# A nanobody against a Lactobacillaceae PTS EIIA type-2 domain-containing protein

Target sequence: MHSFALSFNYHQLKEFMQMAIINENLIRLDADLATQEAVFQELSKMAYLNNRVTNQQVIVTGLKMREAETTTGFGNGIAIPHTKNKAVKKPTVIVLRNKQLINWHSLDGKPVNTIISLLVPVDRGDTHLRMLAKLSRQMMHHEFTDTLKFDDQQQILTTISAVLQEGQK

Starting nanobody, numbered sequentially rather than by an antibody scheme: QVKLQESGGGLVQPGGSLRLSCASSVPIVMIYEMGWYRQAPGKQRELVAGIYLSIIIDYADSVKGRFTISRDDAKNTVFLQMNSLTTEDTAVYYCNAILFRGSPGREYWGQGTQVTVSS

In silico complex, binder last:
């Protein structure tokens, strides 16, 4: 841990964070948003400010269009809003934990306060698809979903990064 | 209960093609993850192809370029187009689905369809 962090200069670390599917700037654990729409706006803003997407409103629209097909409420207080979208420059994972519960119309009838969002570019012949598929599969496991719901930013980042790296091998 | 029904298996010559179908008793948009697995005699079940969140597709390295997974939401059906088949593709092929439901997720399997690649 220490040797990896110590070997990076500021510019290399900044470029690494911009290239990574998730980084600490894509994790927000203290949000207090009142509605699903507000969550979509915040997810899109986080992605935009981190150079992951070209247009906030196009991403909000994409998330809303996907949600309109059927709920992205995974269950047990977790939602996984996602969109495959031309405005996505780089594959992106965002984790957001909200102080209040939001109605997501989940099929288990429970409201949501924990969000893991996937933004996927269109027509990228990229190697990241297996990484994202592995991450998606982790939602079946209590240890992973408990990390999203209860653990701190560093644990969330470490856990998700390890899953994504296994999918890259 | 969710019901998955595979069809389209059979006997085919090396170099040939088959198209497997998996009909779902629930709308495909309710499915978090859907995929094809296979199990050859004496081997462990392995992933062949998967569709995740309807937007991510992944293939096992051994089938990339030869197999194509696709879906038809109107028919509630997922397909596996298998081209350039070899004897190593001989297996029982299973359809698998996970619904949008909490942890632990509800995972469903079809009964399987036999694919035999032989001269």

Every structure here is modelled, and every verdict on binding is a prediction drawn from those models rather than a measurement.

## CDR1 and CDR2 at the target's Ser136 and Arg137

The first candidate changes the nanobody's Glu33 to Leu, Leu53 to Val, Asp58 to Ser and Ile98 to Asn, and it ranks about level with the start. Positions 33 and 58 give up their salt bridges to the target's Arg137 and Arg130, respectively, while the new Leu33 lies against target Ser136, Arg137 and Met140. Val53 keeps the backbone hydrogen bond to target His82. Those salt bridges may be dispensable, or the new packing may offset their loss. The starting design remains the baseline.

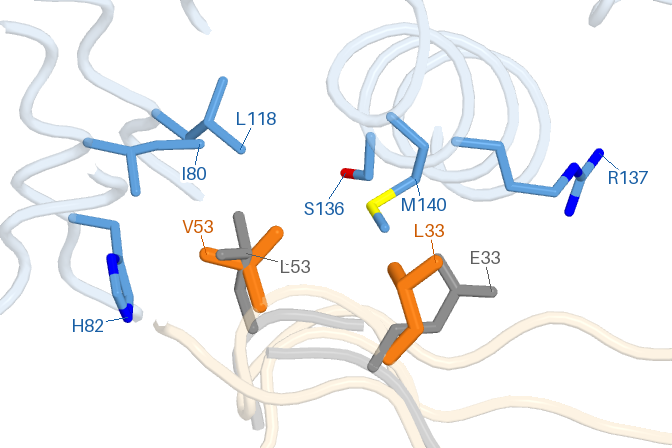
Leu53 to Val and Glu33 to Leu, with old side chains in gray, new ones in orange and target residues, including His82, Arg137 and Met140, in blue. Here and below, any dashes link polar atoms that lie close in one sampled model; the discussion ignores those that don't recur across predictions.

Glu33 to Phe together with Tyr52 to Phe ranks better. Phe33 only grazes the target's Arg137, so the salt bridge is again gone. Phe52, however, spreads across target Ala133, Ser136 and Arg137, where the tyrosine rested on Ala133 alone, and the nanobody's Arg106 now reaches target Phe74. A ring without a hydroxyl may settle more easily on this helix, though neither mutation is tested alone. Both go into the new baseline.

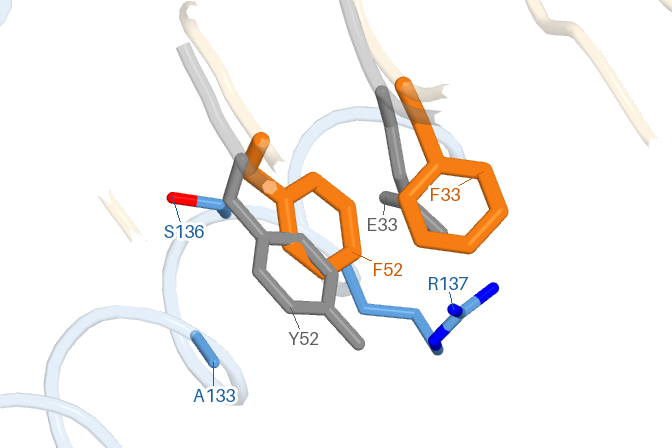
Tyr52 to Phe and Glu33 to Phe beside the target's Ala133, Ser136 and Arg137.

With Met30 to Leu and Tyr32 to Leu, both in CDR1, the nanobody is predicted to bind much more weakly. Position 30 is marginal before and after. Tyr32, by contrast, sits among the target's Phe74, Ile80, Ser136 and Met139 and hydrogen bonds to the Ser136 backbone. Leucine reaches only Phe74 and Ser136, and the pose shifts, suggesting that it is too short for this site.

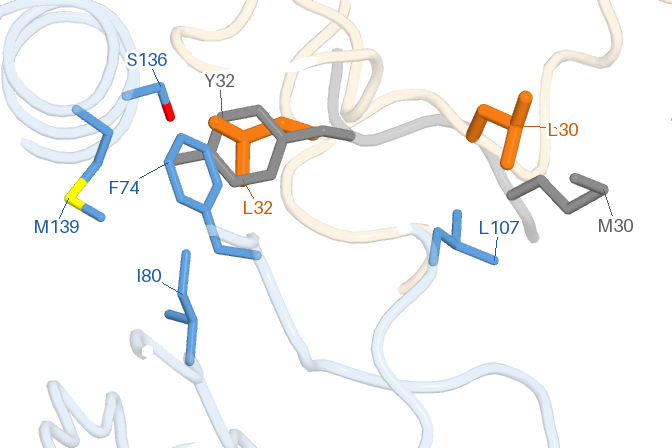
Tyr32 to Leu and Met30 to Leu with the target's Phe74, Ile80, Leu107, Ser136 and Met139.

The next candidate combines Met30 to Leu, Ile55 to Tyr, Asp58 to Phe and Ile98 to Val, and ranks worse than the baseline. In CDR2, Tyr55 keeps the isoleucine's neighbours and adds hydrogen bonds to the backbone of target Thr83 and Lys84. Meanwhile Phe58 cannot form the salt bridge to target Arg130, and the nanobody's Leu53 comes away from target Ile80. The cost cannot be assigned to one mutation, but the added hydrogen bonds do not cover it.

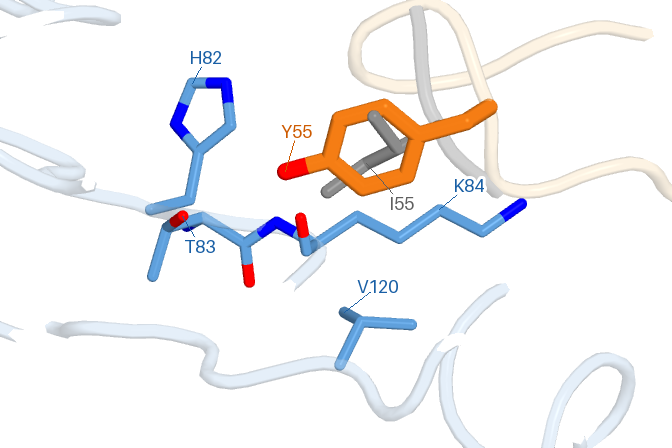
Ile55 to Tyr against the target's His82, Thr83, Lys84 and Val120.

Pairing Tyr32 to Phe with Ile56 to Met gives a far worse ranking. Phe32 still lies among the target's Phe74, Ser136 and Met139, exchanging Ile80 for Met140, but the hydrogen bond to the Ser136 backbone is gone. Met56 keeps target Leu132 and Ala133 and adds Leu118. With so much packing preserved, the missing hydroxyl is a likely culprit, although the longer, more flexible methionine could also contribute.

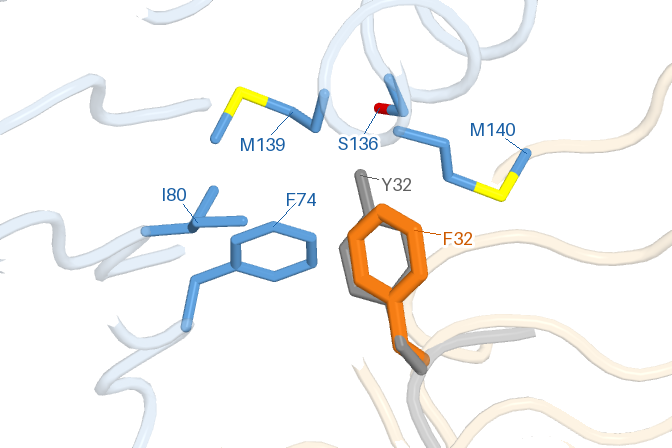
Tyr32 to Phe among the target's Phe74, Ile80, Ser136, Met139 and Met140.

Phe52 to Asp, Leu53 to Phe, Ile55 to Arg and Arg101 to Ala together weaken predicted binding sharply. Asp52 offers a hydrogen bond to target Ser136 in place of the ring's broad contact with the helix. Phe53 loses the backbone hydrogen bond to target His82. Arg55 leaves target His82 and Val120 and only brushes Lys84, a like charge. Ala101 gains a backbone hydrogen bond with target Phe74, but putting charges on the nonpolar face of CDR2 probably costs much more.

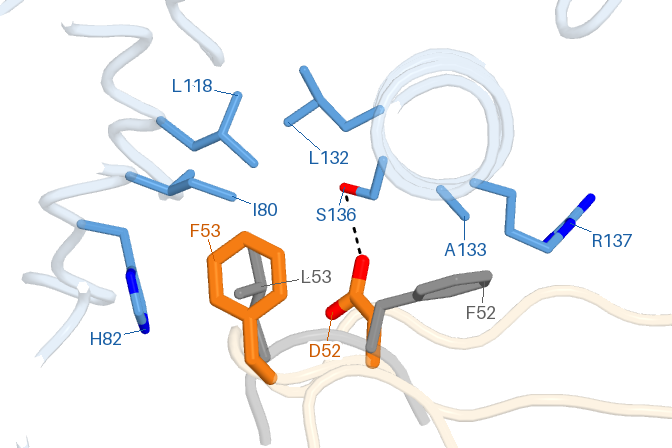
Leu53 to Phe and Phe52 to Asp, with target residues including Ile80, His82, Ala133 and Ser136.

## CDR1 and CDR3 along the target's Phe74 loop

Changing Met30 to Gly and Arg101 to Lys leaves the ranking essentially unchanged. Met30 only skims the target's Thr70 and Leu107, and glycine is just as loosely associated with Arg66, Glu69 and Thr70. Position 101 trades a faint contact with target Phe74 for another with Leu107. Neither original side chain appears to carry much in this baseline, which stays as it is.

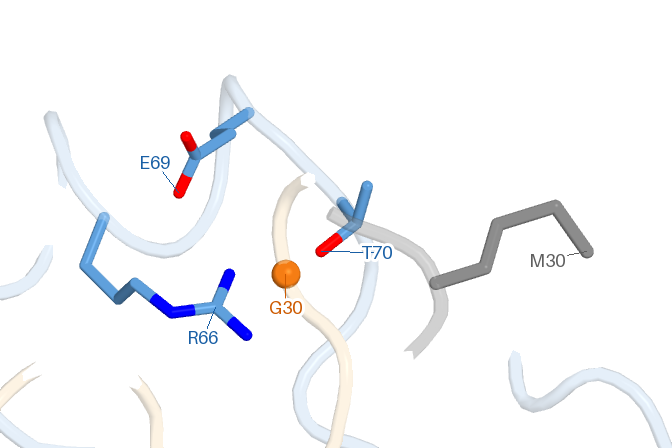
Met30 to Gly near the target's Arg66, Glu69 and Thr70, with the old binder laid onto the new pose.

A candidate carrying Tyr32 to Thr and Arg106 to Phe ranks far worse. The small threonine hardly reaches the target's Phe74 and Ser136, and Phe106 loses the arginine's packing and hydrogen bond at target Phe74. The pose shifts, and the salt bridge from nanobody Asp61 to target Arg130 breaks. As the pose also moves with Leu32, a ring at that position plausibly helps seat the whole nanobody.

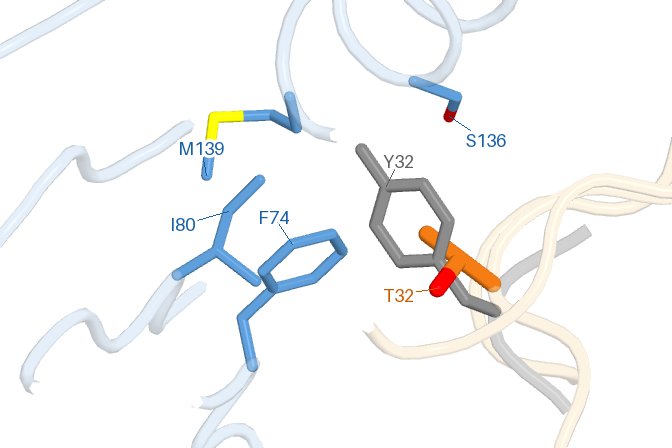
Tyr32 to Thr with the target's Phe74, Ile80, Ser136 and Met139.

Ile57 to Thr in CDR2, with Ile98 to Val, Gly102 to Thr and Ser103 to Gly in CDR3, is predicted to bind more tightly. Thr102 rests on the target's Phe74 and Gly75, which the glycine scarcely met. Val98 keeps target Met140, Thr57 stays peripheral, and Gly103 has no lasting contact. Elsewhere, the nanobody's Phe33 and Phe52 gain target Met140 and its Phe100 gains target Ile80, while its Arg106 lets go of the Phe74 loop. Better packing on both loop and helix is a reasonable explanation, but the credit belongs to the set. All four mutations join the baseline.

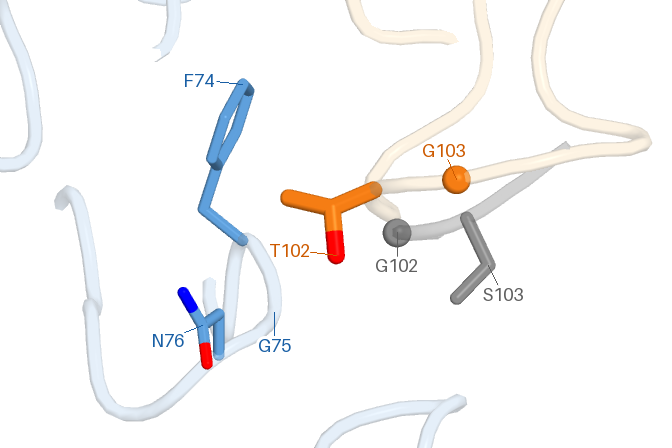
Gly102 to Thr and Ser103 to Gly beside the target's Phe74, Gly75 and Asn76.

## The centre and rim of the interface

Against this baseline, Phe33 to Ile, Phe52 to Leu, Leu53 to Tyr and Asp58 to Gly rank far worse. Leu52 makes no stable contact where the phenylalanine spanned the target's Ala133, Ser136, Arg137 and Met140. Ile33 moves from target Met140 to Ser136, Tyr53 loses target Ile80, Gly58 loses target Ala133, and the nanobody sits differently. Hydrophobic character alone seems insufficient here, and the shape of the side chains probably matters too.

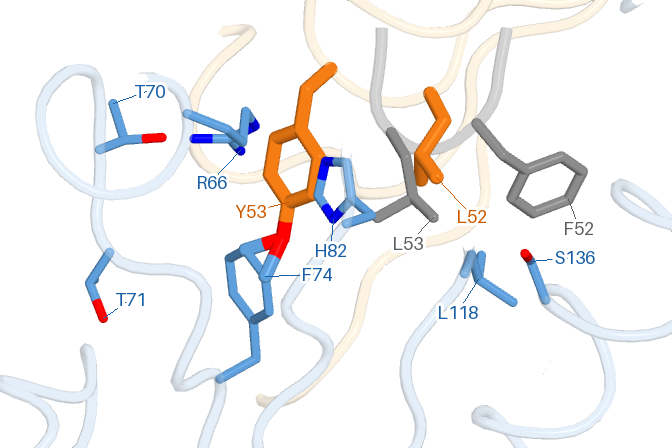
Leu53 to Tyr and Phe52 to Leu, with target residues including Phe74, His82, Leu118 and Ser136.

When Met30 to Gly is combined with Gly105 to Pro, predicted binding is much weaker. Gly30 gives up the methionine's contact with target Thr70 and takes over from nanobody Val29 in making a backbone hydrogen bond to target Arg66. Pro105 meets target Phe74, but the nanobody's Phe33 and Phe52 both lose target Met140. Since Gly30 is tolerated in the earlier candidate, either proline constrains CDR3 unfavorably or Met30 matters more in this baseline, and both may be true.

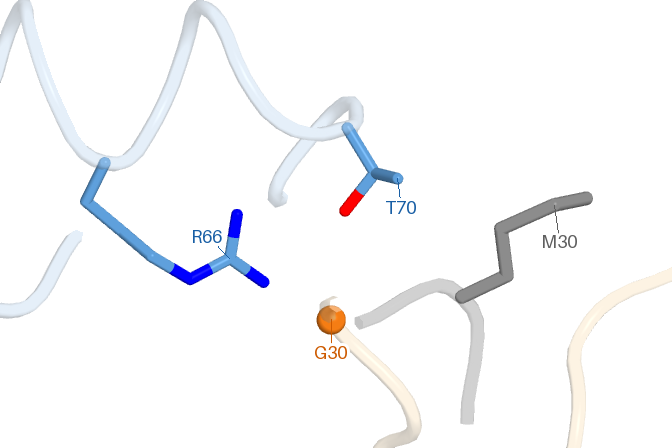
Met30 to Gly next to the target's Arg66 and Thr70.

Gly105 to Pro with Glu107 to Asp ranks worse. Neither nanobody position has a persistent target contact before or after, so direct contacts do not explain the result. Farther away, nanobody Val29 loses its hydrogen bond to target Arg66, Met30 leaves target Thr70 and Phe100 leaves target Ile80. An indirect effect through loop shape is possible, since glycine allows backbone angles that proline cannot adopt.

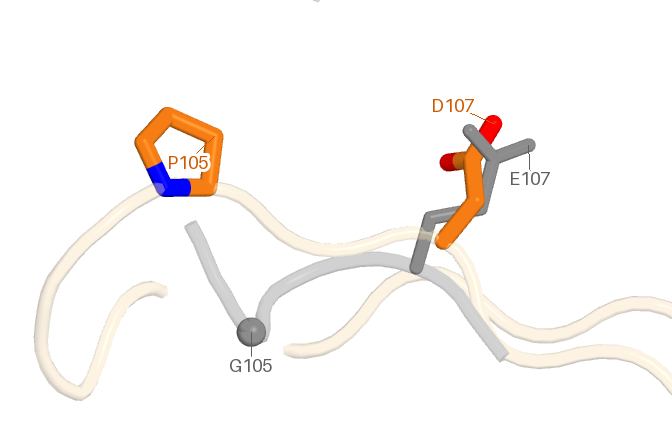
Gly105 to Pro and Glu107 to Asp, with the old binder laid onto the new pose and no target residue close enough to draw.

## The target helix around Met140

The combination of Val29 to Ala, Tyr32 to Phe, Val98 to Thr and Arg106 to Val is predicted to bind more weakly. Ala29 preserves the valine's contacts, and position 106 has little to lose. Phe32 packs well but again lacks the hydrogen bond to the backbone of target Ser136. The more polar Thr98 draws back from target Met140, and nanobody Thr102 slips off target Phe74 and Gly75. This fits a role for the Tyr32 hydroxyl without isolating it.

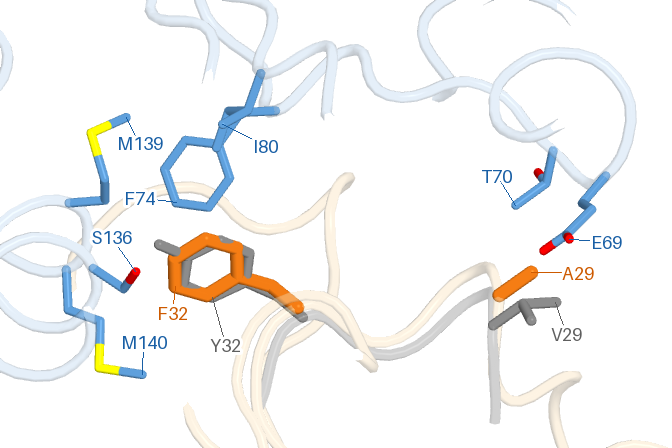
Tyr32 to Phe and Val29 to Ala, with target residues including Glu69, Thr70, Phe74 and Ser136.

Mutating Phe52 to Ser and Tyr59 to Asp also lowers the ranking. Ser52 hydrogen bonds to target Ser136 but cannot cover the helix as the ring does. Asp59 gains a salt bridge and a backbone hydrogen bond to target Arg130, where the tyrosine had no regular partner. Target Arg137 pairs with nanobody Asp58 and loses its hydrogen bond to framework Tyr37. The new polar contacts, which must compete with water, apparently do not repay the lost packing.

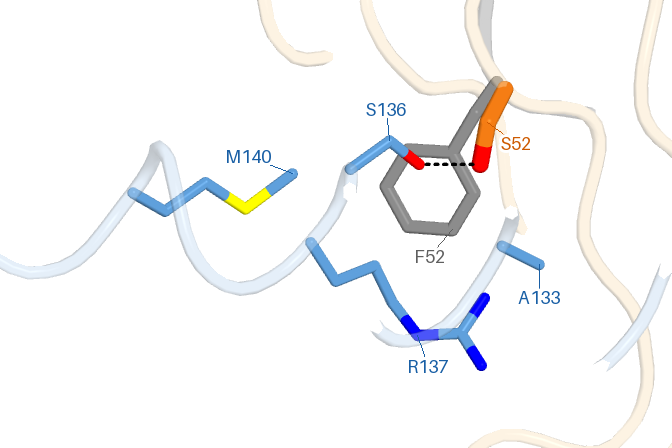
Phe52 to Ser facing the target's Ala133, Ser136, Arg137 and Met140.

A candidate with Phe52 to Tyr, Val98 to Thr, Thr102 to Gly and Arg106 to Val ranks worse. Tyr52 holds the target's Ala133, Ser136 and Arg137, but both it and nanobody Phe33 lose target Met140, although Thr98 still touches that residue. Gly102 retains only a glancing contact with target Phe74, and Val106 has no consistent one. Two earlier mutations are reversed here, and thinner packing at either helix or loop could account for the decline.

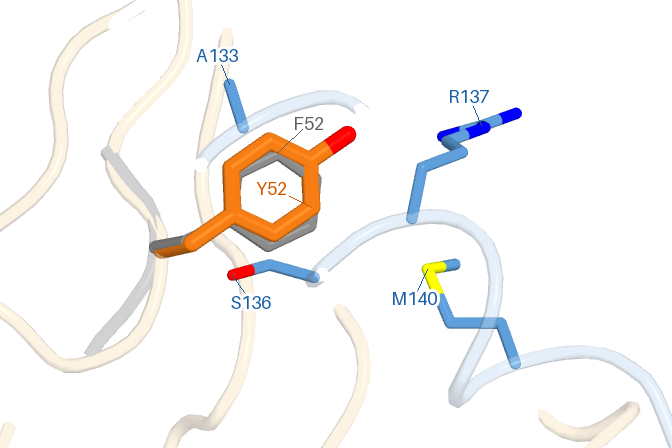
Phe52 to Tyr alongside the target's Ala133, Ser136, Arg137 and Met140.

## The interface as a whole

The best design carries Glu33 to Phe, Tyr52 to Phe, Ile57 to Thr, Ile98 to Val, Gly102 to Thr and Ser103 to Gly. It ranks far better than the start, and its interface is predicted with confidence.

Final sequence: QVKLQESGGGLVQPGGSLRLSCASSVPIVMIYFMGWYRQAPGKQRELVAGIFLSIITDYADSVKGRFTISRDDAKNTVFLQMNSLTTEDTAVYYCNAVLFRTGPGREYWGQGTQVTVSS

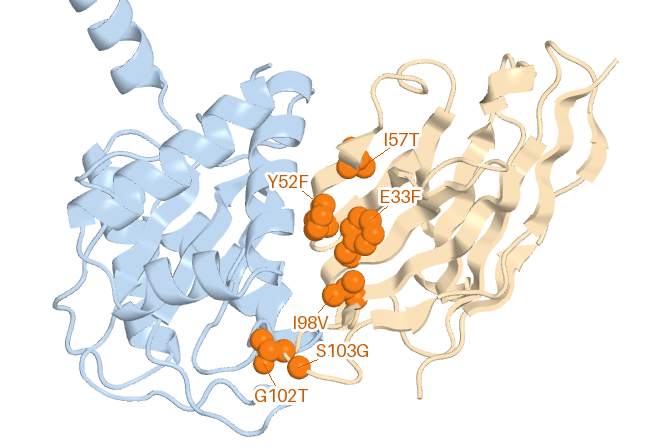
The final complex, with the target in pale blue, the nanobody in pale orange and the side chains that differ from the start as orange spheres.

The predictions favor a largely nonpolar binding face built around two nanobody rings, with the caveat that no mutation is tested alone. Position 32 does best as tyrosine, which sits between the target's Phe74 and Met139 and hydrogen bonds to the Ser136 backbone. Position 52 does best as phenylalanine, lying along the target helix from Ala133 to Met140.

Around them, the favored design places Phe33 and Val98 on target Met140, and Phe100 and Thr102 on the target's Phe74 loop. It keeps aliphatic side chains in CDR2, with Leu53 and Ile55 around target His82 and Ile56 against target Leu132 and Ala133. Salt bridges from nanobody positions 33 and 58 appear optional.

The predictions argue against smaller residues or loss of the hydroxyl at nanobody position 32, small or polar residues at 52, bulky or charged replacements at 53 and 55, and proline at 105. They also discourage trading well-fitted nonpolar surface for extra hydrogen bonds or salt bridges.